The target is a GCN5-related N-acetyltransferase from Spirosoma, a member of an enzyme family that transfers acetyl groups from acetyl-coenzyme A. The binder's site runs along a helical surface and continues into a region framed by strands and loops.

Target sequence: MVNHNLTYRKANISDVPNIVGLTLSAYHDYQAVLAPADWARMETNLANKSLFVELLGKAAAFVCEKDNQLAGVIFLVPKGNPTTIFPADWSYIRLLGVDPTYRGLGIGRKLTQLCVQHAQATSEIGVALHTSEFMNAARQMYEALGFKQDKELAPMYGKRYWLYKLNF

The binder is a helical minibinder of 74 residues, and its starting sequence is: SMAEERLEELIEEFKELAREYVEGGGEPEVFKKMMRVKKKIEEIAEKYMSEERKLEAELEVSKIEQYALKDYQV

The two are predicted to dock like this:
């Protein structure tokens, strides 16, 4: 009997090493579709503990656990934190990752919904995110949750990327 | 110490390469040089530094990498 004993909670700083391992595992399949130099850059970003420490300092972060192991992670950065991609008055999702062995259990959808609910509860105007041509499952999930493609971004990692938005 | 001076020189070299990488538009050859220097930093830190100094160097390298890859958000 498969036990879907999934637990969702806020992430904390002590989770960072496990979050690094999780995101590297979750994104590993993209190695096959990226040029070697582009994968090297993505892997370097995903292995960078300072990225996650900084995100935890400014974002609401949620994790999913199964059997006391991290199965998924997501970050929601509040408005007031613009980047070259995200305007200052928007909150945005970063770094959704689901462990490959736990895919198909709705974890990514639930984590995204937790971000949307948090954004609504904290008076954001909406939630933005970026995603790529090779992230088909994620894009389909975001669209099913009501995110709409807003514009095409400059390419990253040699691939097409889009800005998606969910207006409240 | 000699190892500390070498570690600091390598970290400074890493910073310079990161700057060159950003200002030069993200050339793969410059990134490869960065990764070779990073490996030398890790080797010296592992072999000669206290655990505390090693963690300091790792954090400093991580911040430099974050700067270098700021336009390559995942």
């Amino acid at each position: 009997m498969v036990n879907h004993n999934l637990t969702y909670r806020k992430a904390n700083i002590s989770d960072v090493p496990n979050i690094v391992g999780l995101t590297l595992s979750a994104y590993h399949d993209y190695q096959a579709v990226l040029a070697p130099a582009d994968w090297a850059r993505m892997e370097t970003n995903l292995a960078n503990k300072s990225l996650f420490v900084e995100l935890l300092g400014k974002a609401a972060a949620f994790v999913c656990e199964k059997d006391n192991q991290l199965a998924g992670v997501i970050f929601l950065v509040p408005k007031g934190n613009p980047t070259t991609i995200f305007p200052a008055d928007w909150s945005y999702i970063r770094l959704l990752g689901v462990d490959p062995t736990y895919r198909g259990l709705g974890i990514g959808r639930k984590l995204t919904q937790l971000c949307v609910q948090h954004a609504q509860a904290t008076s954001e105007i909406g939630v933005a995110l970026h995603t790529s041509e090779f992230m088909n499952a994620a894009r389909q999930m975001y669209e099913a949750l009501g995110f709409k493609q807003d514009k095409e971004l400059a390419p990253m990692y040699g691939k097409r990327y889009w800005l998606y938005k969910l207006n409240f | 110490s000699m190892a500390e001076e070498r570690l600091e020189e390598l970290i400074e070299e890493f910073k310079e390469l990161a700057r060159e990488y950003v200002e030069g538009g993200g050339e793969p050859e410059v990134f490869k040089k960065m990764m070779r220097v990073k490996k030398k930093i890790e080797e010296i830190a592992e072999k000669y530094m206290s655990e505390e100094r090693k963690l300091e160097a790792e954090l400093e390298v991580s911040k430099i990498e974050q700067y270098a890859l700021k336009d390559y958000q995942v």

The helical part of the site includes target residues Ala37, Ala40, Arg41, Thr44 and Asn45, followed by Asn48 in a loop and a further helical stretch from Lys49 to Glu54. The other part includes target strand residues Arg94 and His130 and loop residues Thr83, Ile85, Leu95 and Tyr157. In the starting design, all three binder helices meet the helical surface, while the binder's tail, Tyr72 to Val74, reaches toward the strands and loops.

All structures and binding effects described here come from computation, and none has been measured. Each design makes one change to the best design so far and is ranked against it, and a change is carried forward only when the design ranks higher.

Q: Is there any binding benefit from E65F?

A: None. It is a predicted liability. Glu65, on the binder's third helix, rests against target Thr44, and with phenylalanine there the binder cannot be placed reliably on the target. A rigid aromatic ring may fit poorly where a flexible, charged side chain lies. The starting design remains the best design so far.

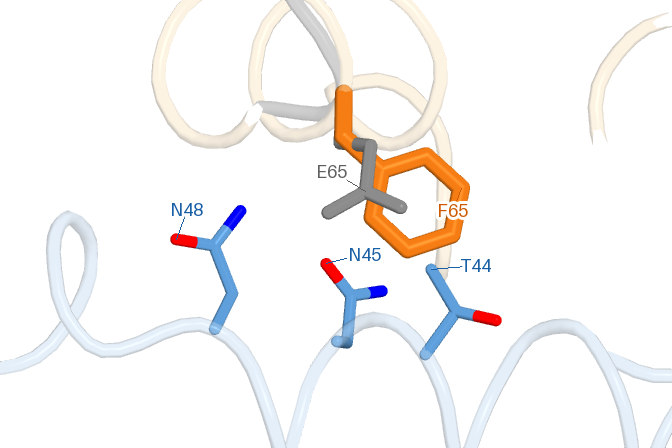
E65F is laid onto the earlier design's pose near target Thr44, Asn45 and Asn48, with the old side chain in gray, the new one in orange and target residues in blue. Only one of the repeated predictions is pictured each time, with dashes for its possible hydrogen bonds; the text follows the consensus of the predictions, so the two can differ.

Q: How would you describe the impact of P28D on binding?

A: Positive, and by a large predicted margin. Pro28, on the binder's second helix, only grazes target Ala37 and Arg41, whereas Asp28 forms a salt bridge with Arg41. The backbone of binder Gly26 also gains a hydrogen bond to that arginine, although binder Phe31 loses its contact with target Thr44. Pairing a negative carboxylate with the positive arginine probably accounts for much of the gain. P28D is carried forward.

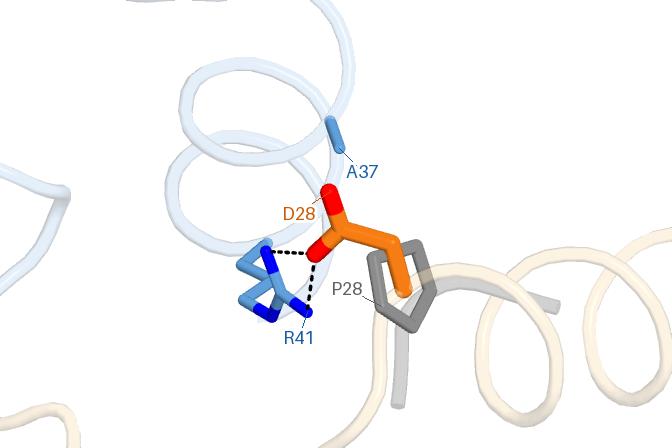
P28D is shown beside target Ala37 and Arg41.

Q: What would you expect L69F to do to the strength of binding, if anything?

A: Weaken it greatly, according to the prediction. Leu69, on the binder's third helix, nestles against target Arg41, Thr44 and Asn45. With Phe69, no dependable bound arrangement emerges. Both side chains are hydrophobic, so the likely difficulty is the size and flat shape of the ring.

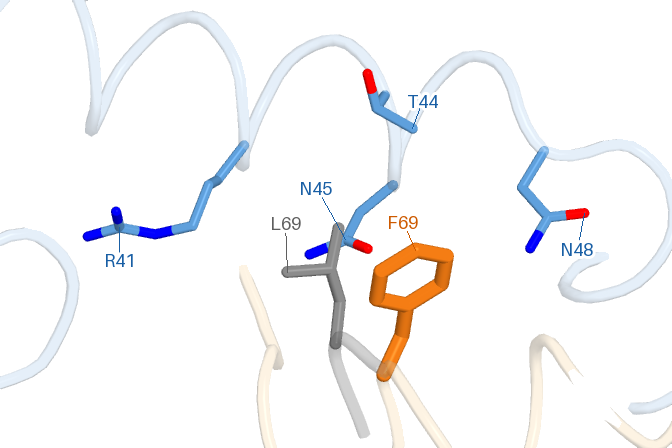
L69F is shown with target Arg41, Thr44, Asn45 and Asn48.

Q: Does D28L bring any binding benefit?

A: None. It is predicted to be a severe liability. Binder Asp28 pairs with target Arg41, and replacing it leaves the binder's position uncertain. Leucine branches much as aspartate does but carries no charge, which suggests that filling the space is no substitute for the salt bridge.

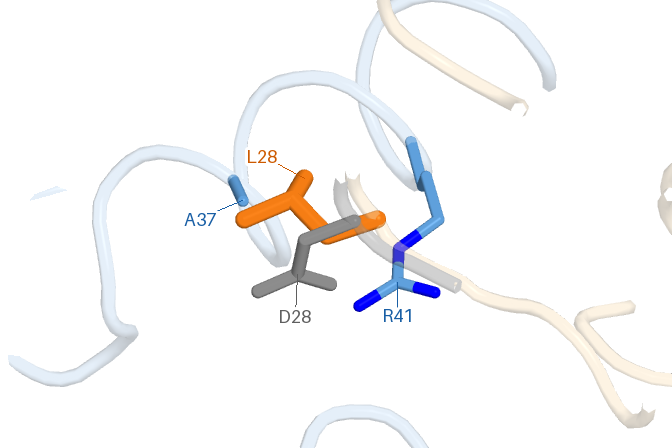
D28L is shown next to target Ala37 and Arg41.

Q: How would you describe the effect of F31Q on binding?

A: Strongly negative, as modelled. Phe31, on the binder's second helix, lies against target Ala40 and Arg41, while the Gln31 design has no well-defined placement. A phenyl ring offers a broad nonpolar face to an alanine methyl group and an arginine side chain, and a polar, flexible glutamine probably cannot replace it.

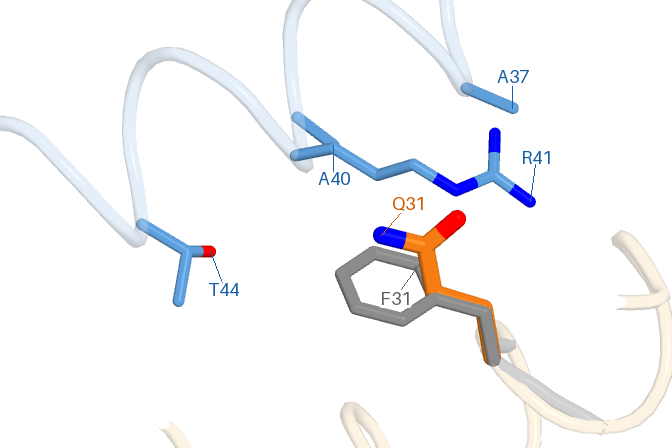
F31Q is laid onto the earlier design's pose, with target Ala37, Ala40, Arg41 and Thr44.

Q: What, if anything, should D28Y do to binding strength?

A: It is expected to weaken it sharply. Tyrosine cannot make the salt bridge from binder Asp28 to target Arg41, and the modelled complex becomes unreliable. The starting design has a defined placement with an uncharged proline here, so tyrosine and leucine may impose a cost beyond the lost charge, perhaps through their bulk.

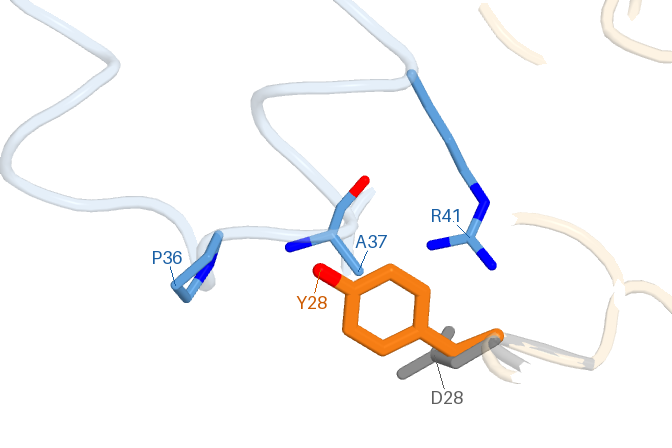
D28Y is laid onto the earlier design's pose, near target Pro36, Ala37 and Arg41.

Q: Is there any binding benefit from Q73L?

A: No, it is a computed setback. Gln73, in the binder's tail, hydrogen-bonds to target Thr83 and sits against Thr83 and Ile85, while its backbone bonds to target His130. Leu73 touches target Ile85 and His130 but makes neither hydrogen bond, and binder Val74 loses contact with target Tyr27. This spot seems to suit a side chain that combines packing with a polar tip.

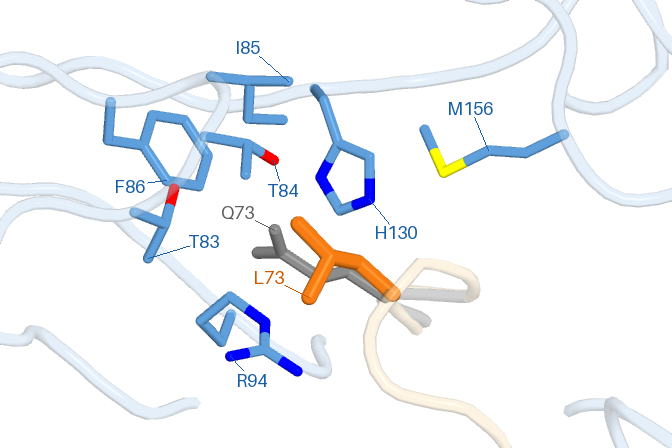
Q73L is shown among target residues including Thr83, Ile85, Arg94 and His130.

Q: How would you describe the impact of S62Y on binding?

A: Negative, in the prediction. Ser62, on the binder's third helix, makes a backbone hydrogen bond to target Asn48. Tyr62 instead lies against target Ser50, Leu51 and Glu54 and hydrogen-bonds to Glu54.

Contacts shift elsewhere too. Binder Glu58 gains a salt bridge with target Lys49, and binder Tyr21 and Phe31 gain packing against target Arg41 and Thr44, respectively. However, binder Gln66 and Gln73 lose their hydrogen bonds to target Glu54 and Thr83, and binder Leu69 loses contact with target Asn45. The large ring may reposition the binder at a cost that the new contacts do not repay.

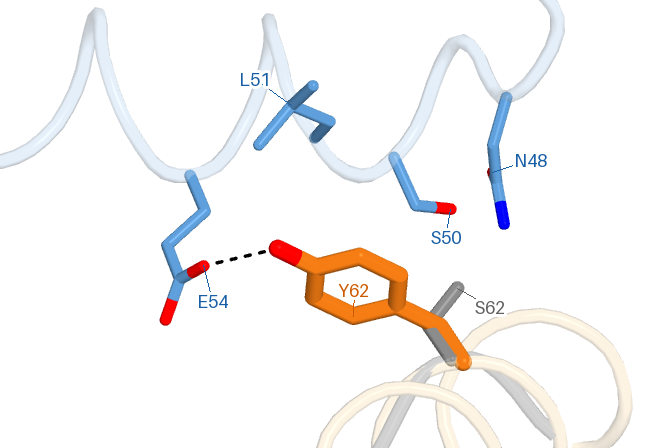
S62Y is shown with the old binder laid onto the new pose, near target Asn48, Ser50, Leu51 and Glu54.

Q: What would you expect E27Q to do to the strength of binding, if anything?

A: Probably nothing, as the two designs are predicted to be about level. Binder Glu27 sits in a loop and only brushes target Arg41, and Gln27 does the same. Binder Val74 loses its contact with target Tyr27 at no evident cost. Unlike the charge on binder Asp28, this one forms no salt bridge and appears dispensable. The change is not carried forward.

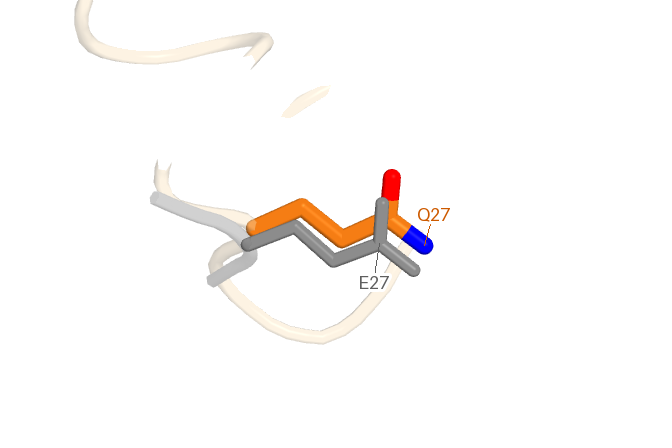
E27Q is shown with no target residue close enough to be drawn.

Q: Does binding gain anything from L69S?

A: Nothing. It is a major predicted liability. Binder Leu69 fits against target Arg41, Thr44 and Asn45, and with a small, polar serine there the binder has no trustworthy placement. Taken with L69F, this suggests that the position needs a nonpolar side chain of about leucine's size and shape.

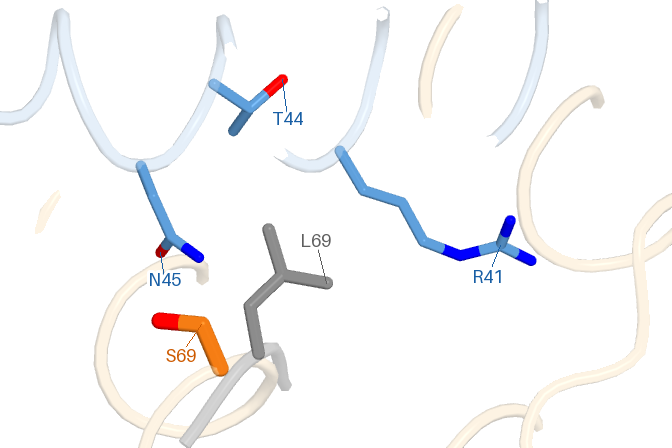
L69S is laid onto the earlier design's pose, beside target Arg41, Thr44 and Asn45.

Q: How would you characterize the effect of E65G on binding?

A: Negative, as computed. Binder Glu65 leans on target Thr44, whereas Gly65 has no side chain and makes only a glancing contact with target Asn48. Glycine may also loosen the helix. Since phenylalanine fares worse than glutamate too, simply having a side chain here does not seem to be enough.

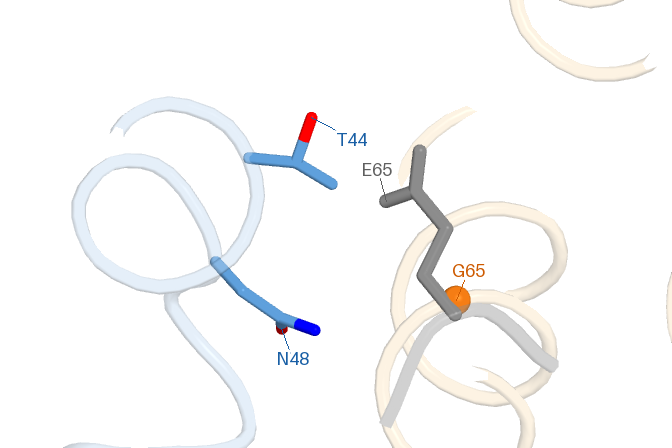
E65G is shown with target Thr44 and Asn48.

Q: What, if anything, would Q66F do to binding strength?

A: It is predicted to weaken it. Gln66, on the binder's third helix, hydrogen-bonds to target Glu54, and Phe66 trades that bond for packing against target Leu51 and Glu54. Binder Ser62 gains a hydrogen bond to target Ser50, and binder Gln73 switches its bond from target Thr83 to Arg94. Binder Val74 loses its contact with target Asn45 and its backbone bond to Arg94. An amide is probably a better partner for the glutamate than a nonpolar ring, and the disturbed tail may add to the cost.

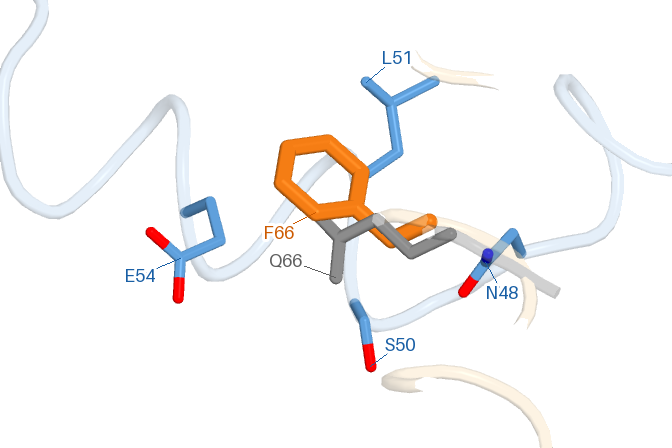
Q66F is shown near target Asn48, Ser50, Leu51 and Glu54.

Q: Is there any binding benefit from F31V?

A: None, and the predicted loss is large. Binder Phe31 covers target Ala40 and Arg41, but with Val31 it is unclear how the binder would sit. Valine is nonpolar, yet short and less suited to helices. Together with F31Q, this points to a need for the ring's reach and surface.

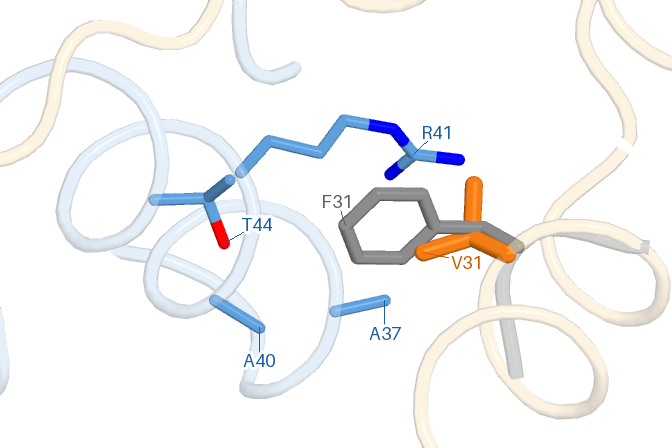
F31V is laid onto the earlier design's pose, with target Ala37, Ala40, Arg41 and Thr44.

Q: How would you describe the impact of V74D on binding?

A: Negative, according to the modelling. Val74, the binder's last residue, tucks among target Tyr27, Asn45, Leu46 and Leu95, with a backbone hydrogen bond to target Arg94. Asp74 lies against target Arg94 and Leu95, forms a salt bridge with Arg94, and hydrogen-bonds to the Leu95 backbone and, through its own backbone, to target Tyr161. Meanwhile, binder Tyr72 and Gln73 lose their hydrogen bonds to target Tyr157 and Thr83. The new polar contacts apparently do not make up for those bonds and the lost nonpolar packing.

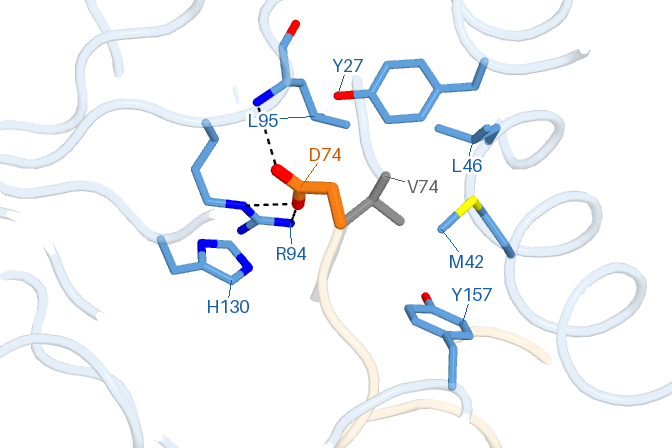
V74D is shown among target residues including Tyr27, Leu46, Arg94 and Leu95.

Q: What would you expect V74I to do to the strength of binding, if anything?

A: Probably nothing, since the computed ranking is about the same. Binder Ile74 keeps valine's contacts with target Tyr27, Asn45, Leu46 and Leu95, along with the backbone bond to target Arg94. The pocket seems to accept an extra carbon without rewarding it. The best design so far keeps Val74.

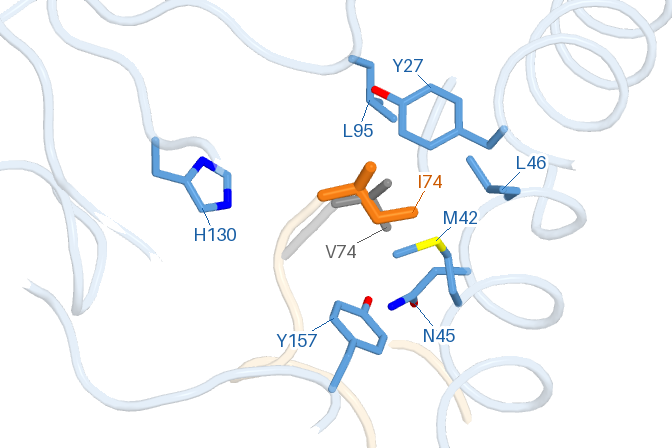
V74I is shown among target residues including Tyr27, Asn45, Leu46 and Leu95.

Q: Does S62G bring any binding benefit?

A: Yes, a large predicted benefit. Binder Gly62 keeps serine's backbone hydrogen bond to target Asn48. About a turn away on the same helix, binder Glu58 and Leu59 now press against target Lys49, and Glu58 forms a salt bridge with it. Removing the side chain may let the helix settle closer to the target. The Tyr62 design gains this salt bridge too but gives up other contacts, which glycine preserves. S62G is carried forward alongside P28D.

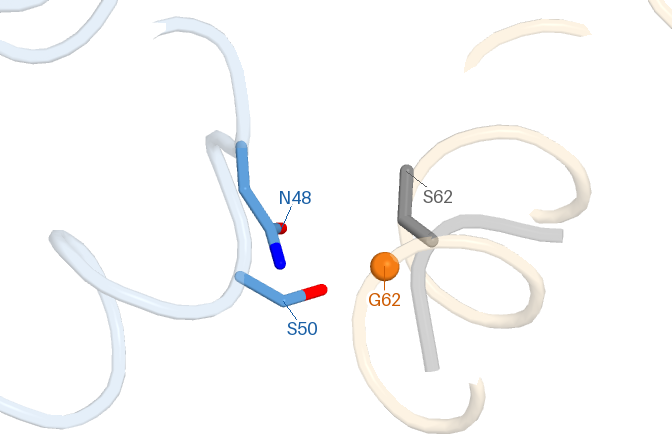
S62G is shown beside target Asn48 and Ser50.

Q: How would you describe the effect of K32Y on binding?

A: Positive, as predicted. Lys32, on the binder's second helix, has no consistent contact with the target. Tyr32 rests on target Ala37 and hydrogen-bonds to its backbone. Tyrosine probably suits this spot because its ring can cover the small alanine side chain while its hydroxyl reaches the main chain. K32Y joins the best design so far.

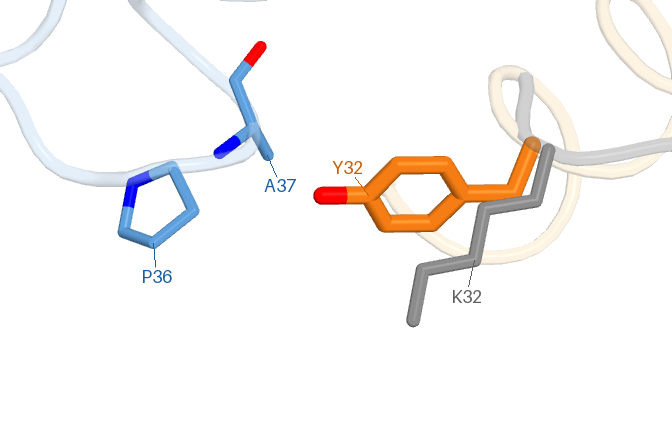
K32Y is shown with target Pro36 and Ala37.

Q: What, if anything, should V74G do to binding strength?

A: It is expected to weaken it. In the best design so far, binder Val74 contacts target Met42, Asn45, Leu46, Leu95 and Tyr157, and its backbone bonds to target Arg94. Gly74 only skims target Arg94, Leu95 and His130. Binder Gln73 also loses its hydrogen bond to target Thr83 and its packing against Thr83 and Ile85. The valine side chain therefore seems both to fill the pocket and to steady its neighbor.

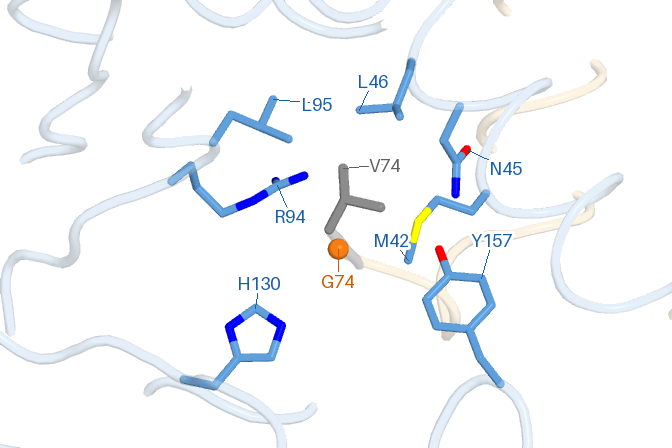
V74G is shown among target residues including Met42, Leu46, Arg94, Leu95 and His130.

The best design overall is P28D+K32Y+S62G. It ranks far above the starting design, and its interface is predicted with confidence.

Final sequence: SMAEERLEELIEEFKELAREYVEGGGEDEVFYKMMRVKKKIEEIAEKYMSEERKLEAELEVGKIEQYALKDYQV

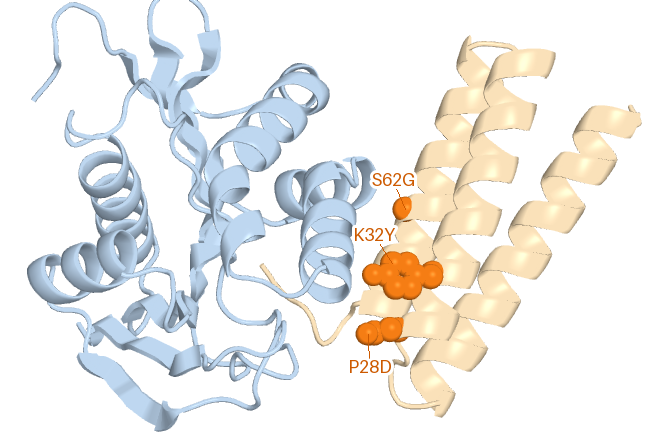
The whole final complex is shown with the target in pale blue, the binder in pale orange and the side chains that differ from the start as orange spheres.

The predictions favor a binder that surrounds target Arg41. Three binder positions there are especially sensitive: 28 prefers aspartate for the salt bridge, 31 a broad aromatic ring, and 69 a nonpolar side chain shaped like leucine. Binder Tyr21, Gly26 and Tyr72 also contact this arginine, although no design tests them. Nearby, tyrosine at binder position 32 extends the interface over target Ala37.

Along the binder's third helix, the predictions favor glycine at 62, with Glu58 and Leu59 meeting target Lys49, glutamate at 65 against target Thr44, and glutamine at 66 bonding to target Glu54. In the binder's tail, they favor a hydrogen-bonding glutamine at 73 and a branched nonpolar residue, valine or isoleucine, at 74.

The binder choices to avoid, on these predictions, are bulky uncharged residues at 28, loss of the ring at 31, aromatic rings at 62, 65, 66 or 69, very small residues at 65, 69 or 74, leucine at 73 and aspartate at 74. Across the series, new contacts tend to improve predicted binding when they leave the existing hydrogen bonds and most of the packing in place.